The target is the bacterial assimilatory nitrite reductase [NAD(P)H] small subunit.

Target sequence: MSKALRSKTRLFRVAKVDEIKPGHRKVVNIEGREVAVVNLNGRFYAMDNRCPHAGFPLTYAPIYKGMIICPNHGWMFSAETGECKTNPSCRLKTYKVLTNGKYIKVEL

Starting nanobody, numbered sequentially rather than by an antibody scheme: QVQLVESGGGSVQAGGSLRLSCAASGNTRGTLIMGWFRQGPGKEREGVASIVISHGTAYYTDSVKGRFTISQDNAKNTIYLQMNSLKPEDTAMYFCAGVRVEDDSDDPDGIRRYWGRGTQVTVSS

Predicted starting complex, target first:
């Protein structure tokens, strides 16, 4: 690692695994950032809770086949990668998720 | 296939009201979002209001907040746009749009967007 301290990330405990059922999400505030943590078929993904297009909250945005769908214009983002299928130049910021089987942690 | 039919457009004086309807027919299963877009003269099509069908949560562009209300009647597969305190700048062709999933698609996306033909709203000074 040529720049060992270039960025410093921290782990935040955001929920118990049981707290977020499959197909559900929890929105948490981590150091002033709204982060959505979603459970898709037993796997957890974390992302900004604001659509990067116009800043609309994604709290109730539908999720289908791993795509989170912004209600404003129907823009589709991969929950895993944040890639926008509707406009490839636009990306939803995602965060690394770690779990020990009991707790869910998000890396910022 | 899904067909979207808008109605309720027309001409009105500034300060007046109109109520738009958008009826969805055909294969409406798996509809996730419905909403309204508009395109004014010489302008790009813009989002106006949308509703998440499963939750009933509504979203609005800033220029219509407090004046427009989107609602749904799921038994009729219909959404409405109540437009109050209309201004000349609200003059536009209003389009209904929907986002739907296809139940039997092997396509990884399986998500389709559909548009109506539009209804004209004209607001005079």
């Amino acid at each position: 690692m040529s720049k060992a301290l270039r960025s410093k990330t921290r782990l935040f405990r955001v929920a118990k695994v049981d707290e977020i059922k499959p197909g559900h999400r929890k929105v948490v505030n981590i150091e002033g950032r709204e982060v959505a943590v979603v459970n898709l078929n037993g796997r957890f993904y974390a992302m900004d809770n604001r659509c990067p297009h116009a800043g609309f909250p994604l709290t109730y945005a539908p999720i289908y086949k791993g795509m989170i769908i912004c209600p404003n214009h129907g823009w589709m983002f991969s929950a895993e990668t944040g890639e926008c299928k509707t406009n490839p130049s636009c990306r939803l910021k995602t965060y690394k998720v770690l779990t020990n089987g009991k707790y869910i942690k998000v890396e910022l | 296939q899904v067909q979207l039919v808008e109605s309720g457009g027309g001409s009105v004086q500034a300060g007046g009201s109109l109520r738009l309807s958008c009826a969805a027919s055909g294969n409406t299963r798996g509809t996730l979002i419905m909403g309204w877009f508009r395109q004014g003269p010489g302008k790009e099509r813009e989002g106006v209001a949308s509703i998440v069908i499963s939750h009933g949560t509504a979203y609005y562009t800033d220029s219509v907040k407090g004046r427009f209300t989107i609602s749904q009647d799921n038994a009729k597969n219909t959404i409405y746009l109540q437009m109050n305190s209309l201004k000349p700048e609200d003059t536009a062709m209003y389009f209904c749009a929907g986002v739907r999933v296809e139940d039997d698609s092997d396509d990884p996306d399986g998500i389709r967007r559909y548009w109506g033909r539009g209804t004209q709203v004209t607001v005079s000074s």

Every structure and every change in binding here is a computed prediction, with nothing measured at the bench.

We begin with p.Gly30Asn + p.Val101Gly, which is predicted to bind better than the starting nanobody. Asn30 in CDR1 only grazes target Tyr64, and position 101 in CDR3 gives up its packing against that ring. Yet binder Leu32 now packs against Tyr64, binder Asp103 hydrogen-bonds to it, and the backbone of binder Glu102 bonds to target Lys65. Perhaps the loops settle differently. This mutant becomes the incumbent, the design we build on until another beats it.

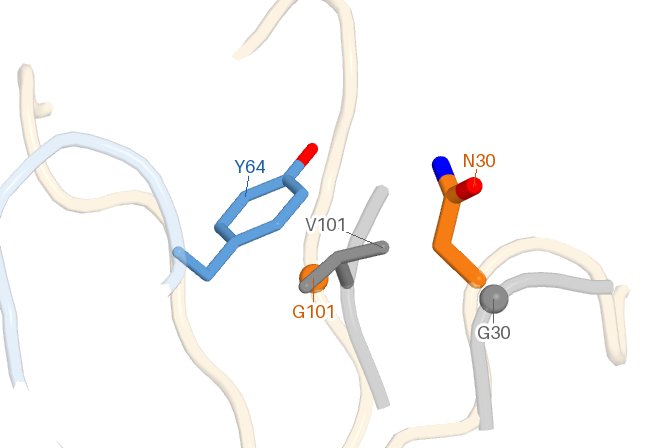
Here are p.Val101Gly and p.Gly30Asn beside target Tyr64, with old side chains gray, new ones orange and target residues blue. Throughout, dashed lines are the polar contacts of just the one model drawn; the discussion ignores those that don't recur across predictions.

Next, p.Tyr59Phe + p.Asp103Leu comes out behind in the prediction. In the incumbent, Tyr59 of CDR2 rests against target Phe56, Pro57 and Pro71. Phenylalanine keeps the ring, but leucine cannot replace Asp103's hydrogen bond to target Tyr64. That may matter, though the mutant has no reliable pose to check.

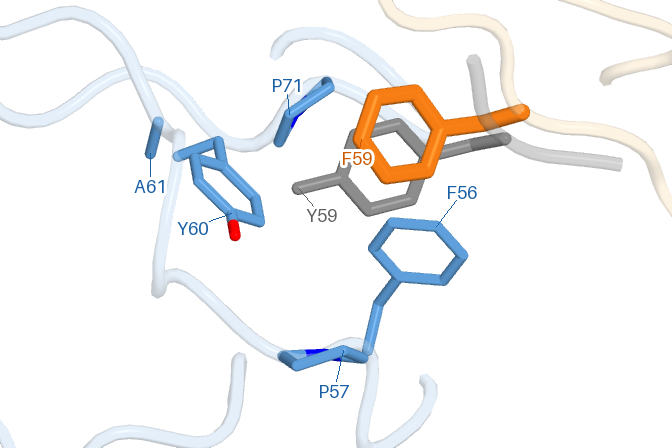
We see p.Tyr59Phe near target Phe56, Pro57 and Pro71.

With p.Ser50Arg + p.Ile111Val, predicted binding is about the same. In CDR2, Arg50 trades serine's hydrogen bond to the target Pro71 backbone for packing there and bonds to target Asn72. In CDR3, the shorter Val111 keeps target Tyr64, Ile69 and Met76 but loses Met67. Gains and losses may cancel, and the incumbent stays.

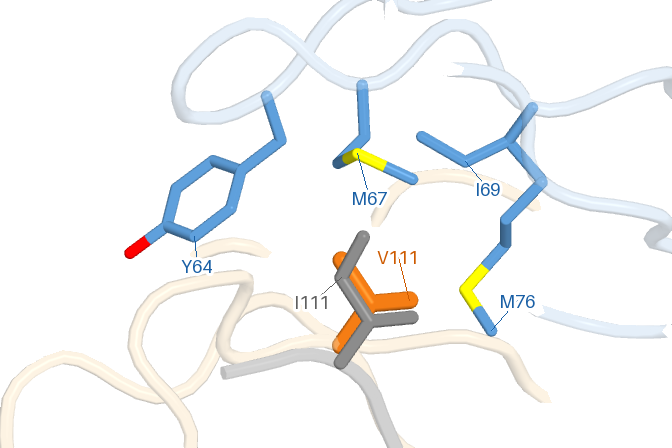
This is p.Ile111Val among target Tyr64, Met67, Ile69 and Met76.

The mutant p.Val52Leu + p.Gly101Phe is predicted to bind far worse. Binder Val52 sits against target Pro62 and Pro71, while binder Gly101 skims target Tyr64. Both substitutions add bulk, so crowding is plausible, but no dependable structure emerges to show it.

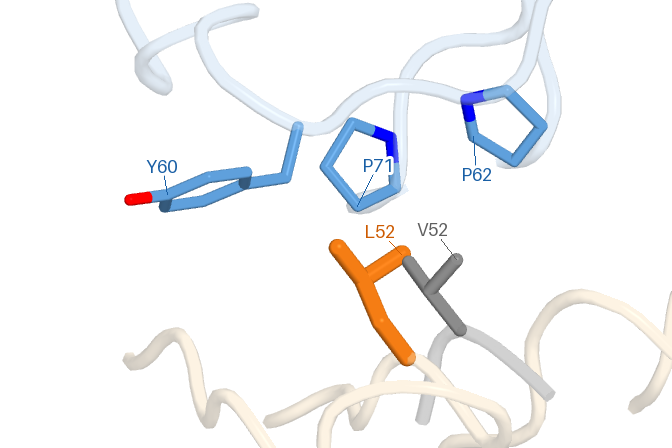
Target Tyr60, Pro62 and Pro71 surround p.Val52Leu.

Now p.Ile33Leu + p.Thr57Val comes out level in the prediction. In CDR1, Ile33 touches target Pro62, Ile69 and Pro71, whereas leucine keeps only Pro71. Binder Val57 meets target Tyr60 as threonine does. Elsewhere, binder Val52 loses Pro71, while binder Tyr59 gains a possibly compensating hydrogen bond to the Tyr60 backbone. Neither substitution is kept.

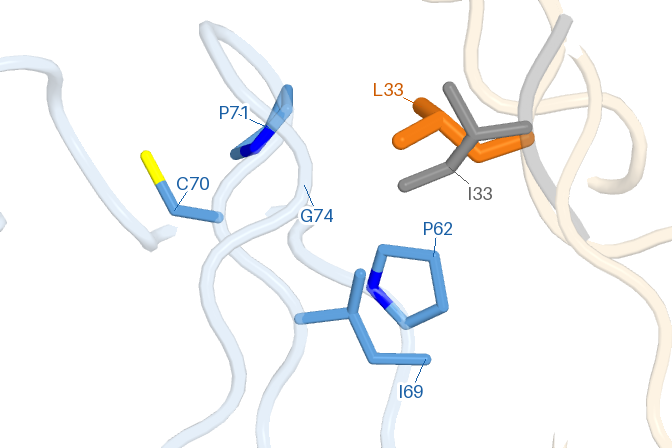
Here p.Ile33Leu appears with target Pro62, Ile69 and Pro71.

Then p.Tyr59Arg + p.Ile111Met comes out far behind in the prediction. The binder loses an aromatic ring against target Phe56 and Pro71, and a branched side chain against target Met67 and Met76. The flexible replacements may fit these nonpolar surfaces poorly, although their placement is uncertain.

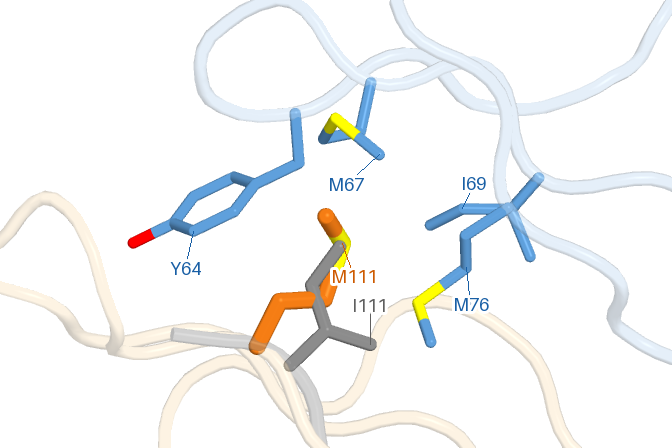
We see p.Ile111Met beside target Tyr64, Met67, Ile69 and Met76.

The mutant p.His55Leu + p.Arg100Phe + p.Ile111Val is predicted to bind far better. Leu55 in CDR2 keeps histidine's contact with target Tyr60, though binder Thr57 loses its own. Binder Val111 lets go of target Ile69, holds Tyr64, Met67 and Met76, and adds a backbone hydrogen bond to target Lys85. Binder Asn30 now packs against and hydrogen-bonds to Tyr64. Position 100 in CDR3 has no stable contact before or after, so contacts cannot explain any role it plays. No single substitution earns the credit, and all three enter the new incumbent.

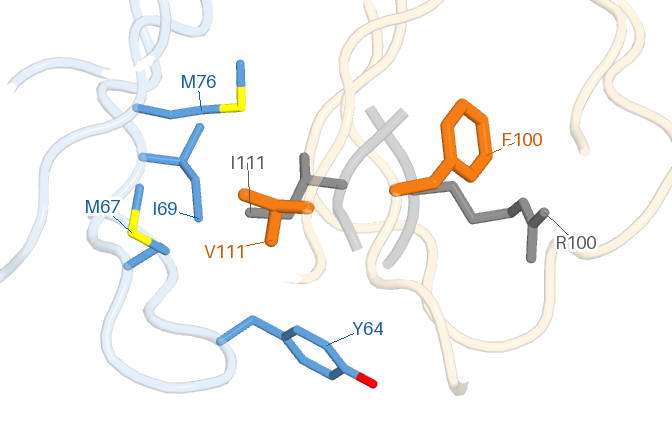
These are p.Ile111Val and p.Arg100Phe, with target Tyr64, Met67, Ile69 and Met76.

Against that design, p.Asp104Val + p.Val111Phe + p.Arg113His comes out far behind in the prediction. In the incumbent's CDR3, Asp104 only brushes target Lys65, and Arg113 hydrogen-bonds to the target His73 backbone. Histidine may lack arginine's reach, and phenylalanine may overfill valine's site, but the mutant cannot be placed with confidence.

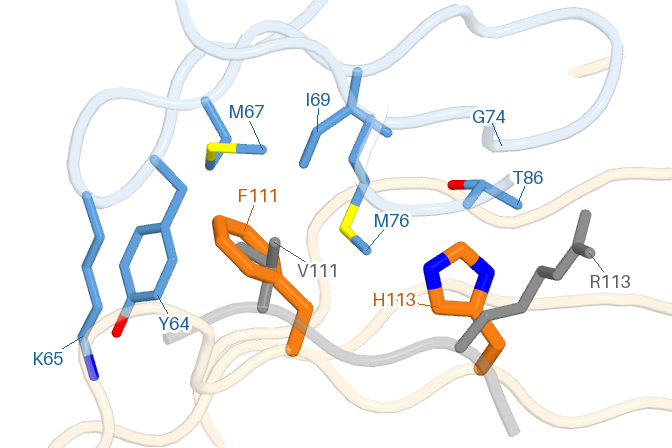
Target Tyr64, Met67, Gly74 and Met76 accompany p.Val111Phe and p.Arg113His.

Next, p.Leu32Tyr + p.Asp107Ser is predicted to bind far worse. Leu32 in CDR1 lies against target Pro62 and Tyr64, while Asp107 in CDR3 has no steady partner. Tyrosine may be too large for leucine's spot, though without a trustworthy pose we cannot exclude an effect on CDR3.

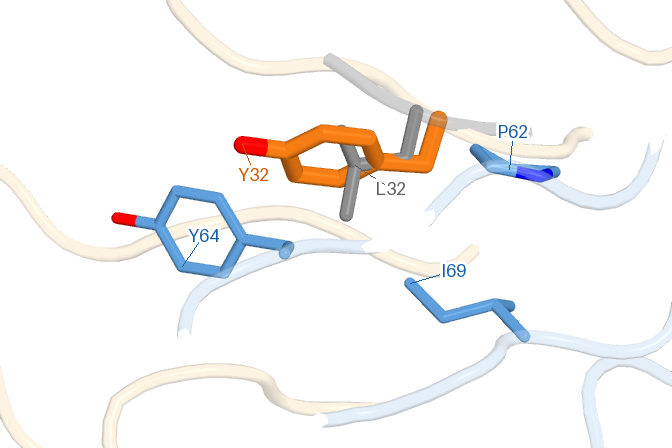
Here is p.Leu32Tyr near target Pro62, Tyr64 and Ile69.

With p.Asn30Val + p.Glu102Trp + p.Arg113Val, the nanobody comes out far behind in the prediction. Valine side chains cannot make the hydrogen bonds from binder Asn30 to target Tyr64 or from binder Arg113 to target His73. Tryptophan might also disturb the backbone bond from position 102 to target Lys65. The new contacts remain unresolved.

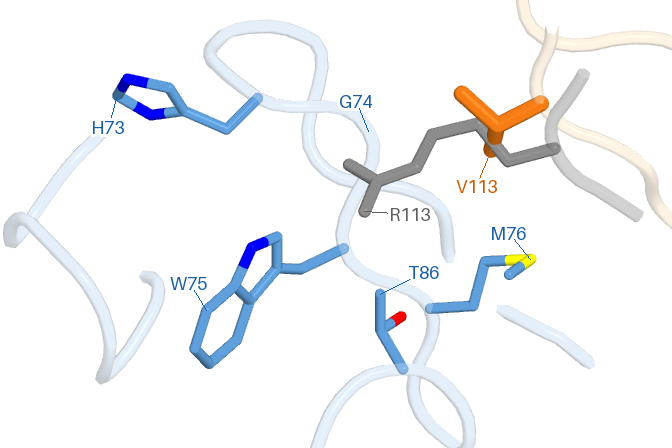
This is p.Arg113Val alongside target His73, Gly74 and Trp75.

The pair p.Tyr59Asp + p.Asp103Ser is predicted to bind far worse. A small, charged side chain replaces the ring against target Phe56 and Pro71, and serine may not reach target Tyr64 as aspartate does. No reliable pose results. Every replacement of binder Tyr59 has accompanied a loss, suggesting tyrosine suits this site, though none comes alone.

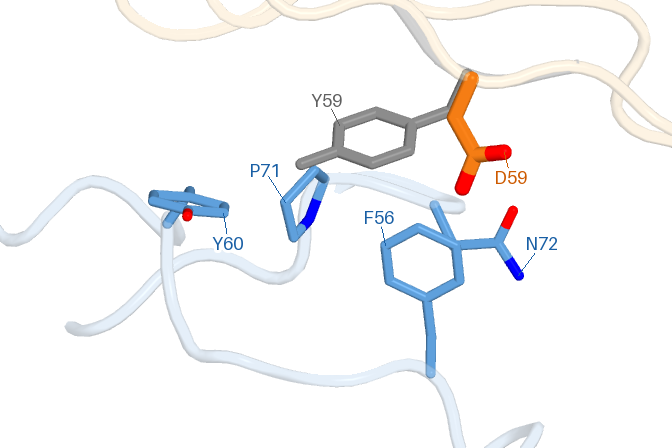
Laid onto the earlier design's pose, p.Tyr59Asp appears with target Phe56, Tyr60 and Pro71.

Now p.Leu55Tyr + p.Arg112Tyr comes out far behind in the prediction. Binder Leu55 leans on target Tyr60, and Arg112 in CDR3 sits near the similarly charged target Lys85. Removing that repulsion sounds helpful, so the old contacts do not readily explain the result, and the new ones are uncertain.

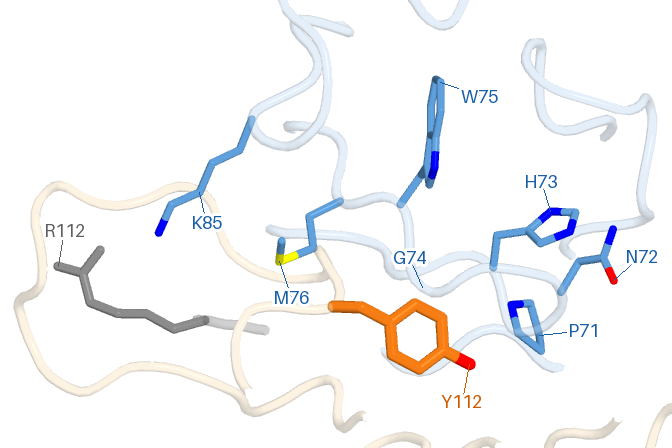
We see p.Arg112Tyr overlaid on the earlier design's pose, near target His73, Trp75 and Lys85.

The mutant p.Leu32Glu + p.Val52Ala + p.Arg113Pro is predicted to bind far worse. Binder Leu32 and Val52 both cover target Pro62; one becomes charged and the other shrinks. Proline removes the side chain that bonds to target His73 and constrains the CDR3 backbone. Any of these could hurt, and there is no convincing pose to separate them.

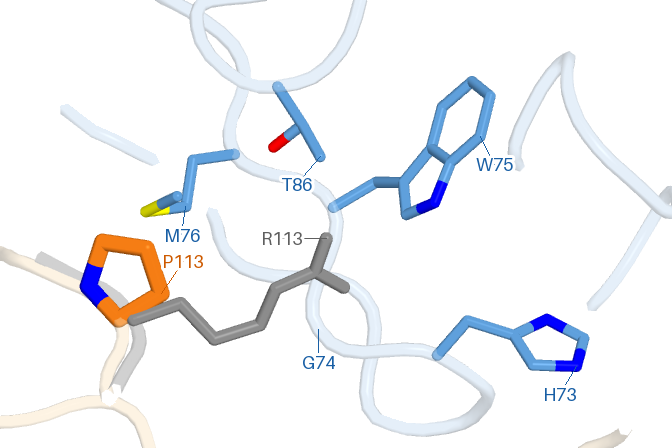
On the earlier design's pose, p.Arg113Pro is drawn with target His73, Gly74 and Trp75.

Then p.Ile33Thr + p.Val99Ala + p.Gly110Leu comes out far behind in the prediction. Binder Thr33 keeps target Pro62 but loses Ile69 and Pro71. In CDR3, Val99 packs against target Ile69, Gly74 and Met76, whereas alanine scarcely reaches Ile69. Binder Asp109 and Val111 also lose target Met67. Binder Leu110 gains packing against target Lys65, and other contacts appear, but these apparently cannot offset the thinner hydrophobic cover.

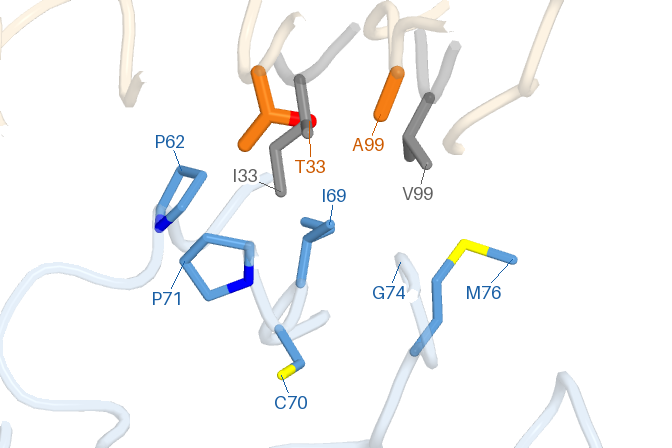
Here are p.Ile33Thr and p.Val99Ala with target Pro62, Ile69, Pro71 and Met76.

Next, p.Ile33Arg + p.Asp103Tyr is predicted to bind far worse. Arginine brings a charge to where isoleucine meets target Pro62, Ile69 and Pro71, and the aspartate that bonds to target Tyr64 is gone. The pose is uncertain, but the leucine, threonine and arginine mutants together suggest that binder position 33 prefers a hydrophobic side chain.

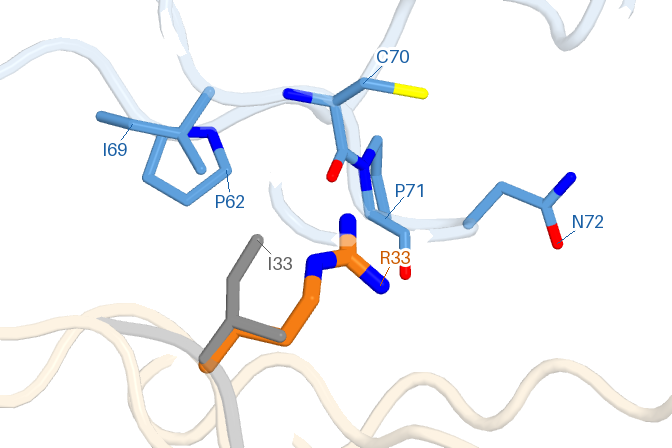
Superimposed on the earlier design's pose, p.Ile33Arg lies near target Pro62, Ile69 and Pro71.

The mutant p.Asp103Tyr + p.Pro108Ala + p.Asp109Arg comes out behind in the prediction. Within CDR3, Tyr103 loses the hydrogen bond and merely brushes target Tyr64 and Lys65, while Ala108 gains a faint touch on target Met67. Binder Arg109 packs against target Lys85 and bonds to it through the backbone, but lacks aspartate's salt bridge and Met67 contact. Reversing the charge beside a lysine plausibly contributes.

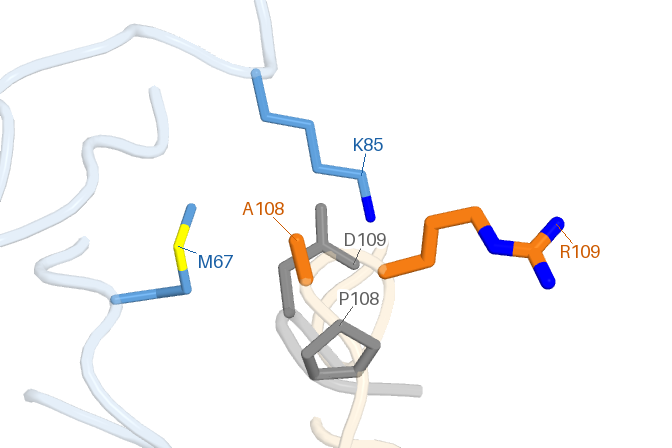
Target Met67 and Lys85 appear with p.Asp109Arg and p.Pro108Ala.

Now p.Ser50Arg + p.Thr57Ile is predicted to bind better. Binder Arg50 exchanges serine's bond to target Pro71 for packing against target Asn72 and hydrogen bonds to its side chain and backbone. Binder Ile57 reaches target Tyr60, where threonine has no steady contact. Arg50 also appears in an earlier, level mutant, so the gain may depend on isoleucine or on the changed background. Both substitutions are kept.

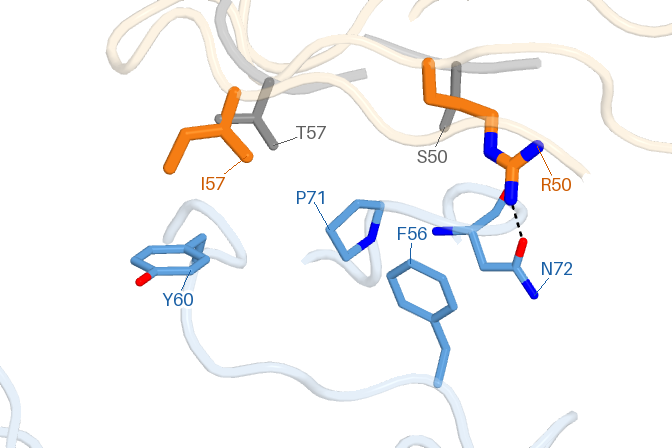
We see p.Ser50Arg and p.Thr57Ile with target Phe56, Tyr60, Pro71 and Asn72.

That mutant is the best design overall, carrying p.Gly30Asn + p.Ser50Arg + p.His55Leu + p.Thr57Ile + p.Arg100Phe + p.Val101Gly + p.Ile111Val. It is predicted to bind far better than the start, with a confidently modelled interface.

Final sequence: QVQLVESGGGSVQAGGSLRLSCAASGNTRNTLIMGWFRQGPGKEREGVARIVISLGIAYYTDSVKGRFTISQDNAKNTIYLQMNSLKPEDTAMYFCAGVFGEDDSDDPDGVRRYWGRGTQVTVSS

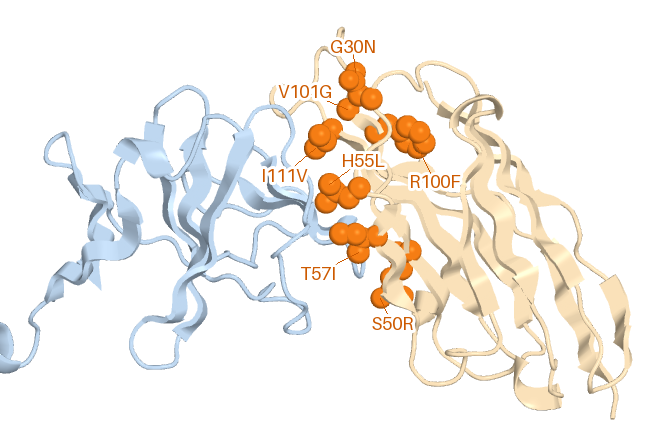
The whole final complex shows the target in pale blue and the binder in pale orange, with side chains that differ from the start as orange spheres.

So what does this target want? The predictions favor moderately sized aliphatic side chains over its nonpolar surface: binder Leu32, Ile33, Val52 and Val99 across target Pro62, Ile69 and Pro71, and binder Val111 against target Tyr64, Met67 and Met76. They also favor binder Leu55 and Ile57 on target Tyr60, with the rings of binder Tyr59 on target Phe56 and framework Phe37 on target His73.

Around that packing, the favored design places polar partners. Binder Asn30, Arg50 and Arg113 hydrogen-bond to target Tyr64, Asn72 and His73 respectively, and the binder's Glu102 backbone bonds to target Lys65. Binder Asp109, now joined by Asp107, forms a salt bridge with target Lys85.

Because the substitutions always come in groups, the cautions are inferences. On the binder, the predictions argue against extra bulk at 32, 52, 101 or 111, polar or charged residues at 32 and 33, trimming Val99, a positive charge at 109, and replacing Tyr59 or Arg113.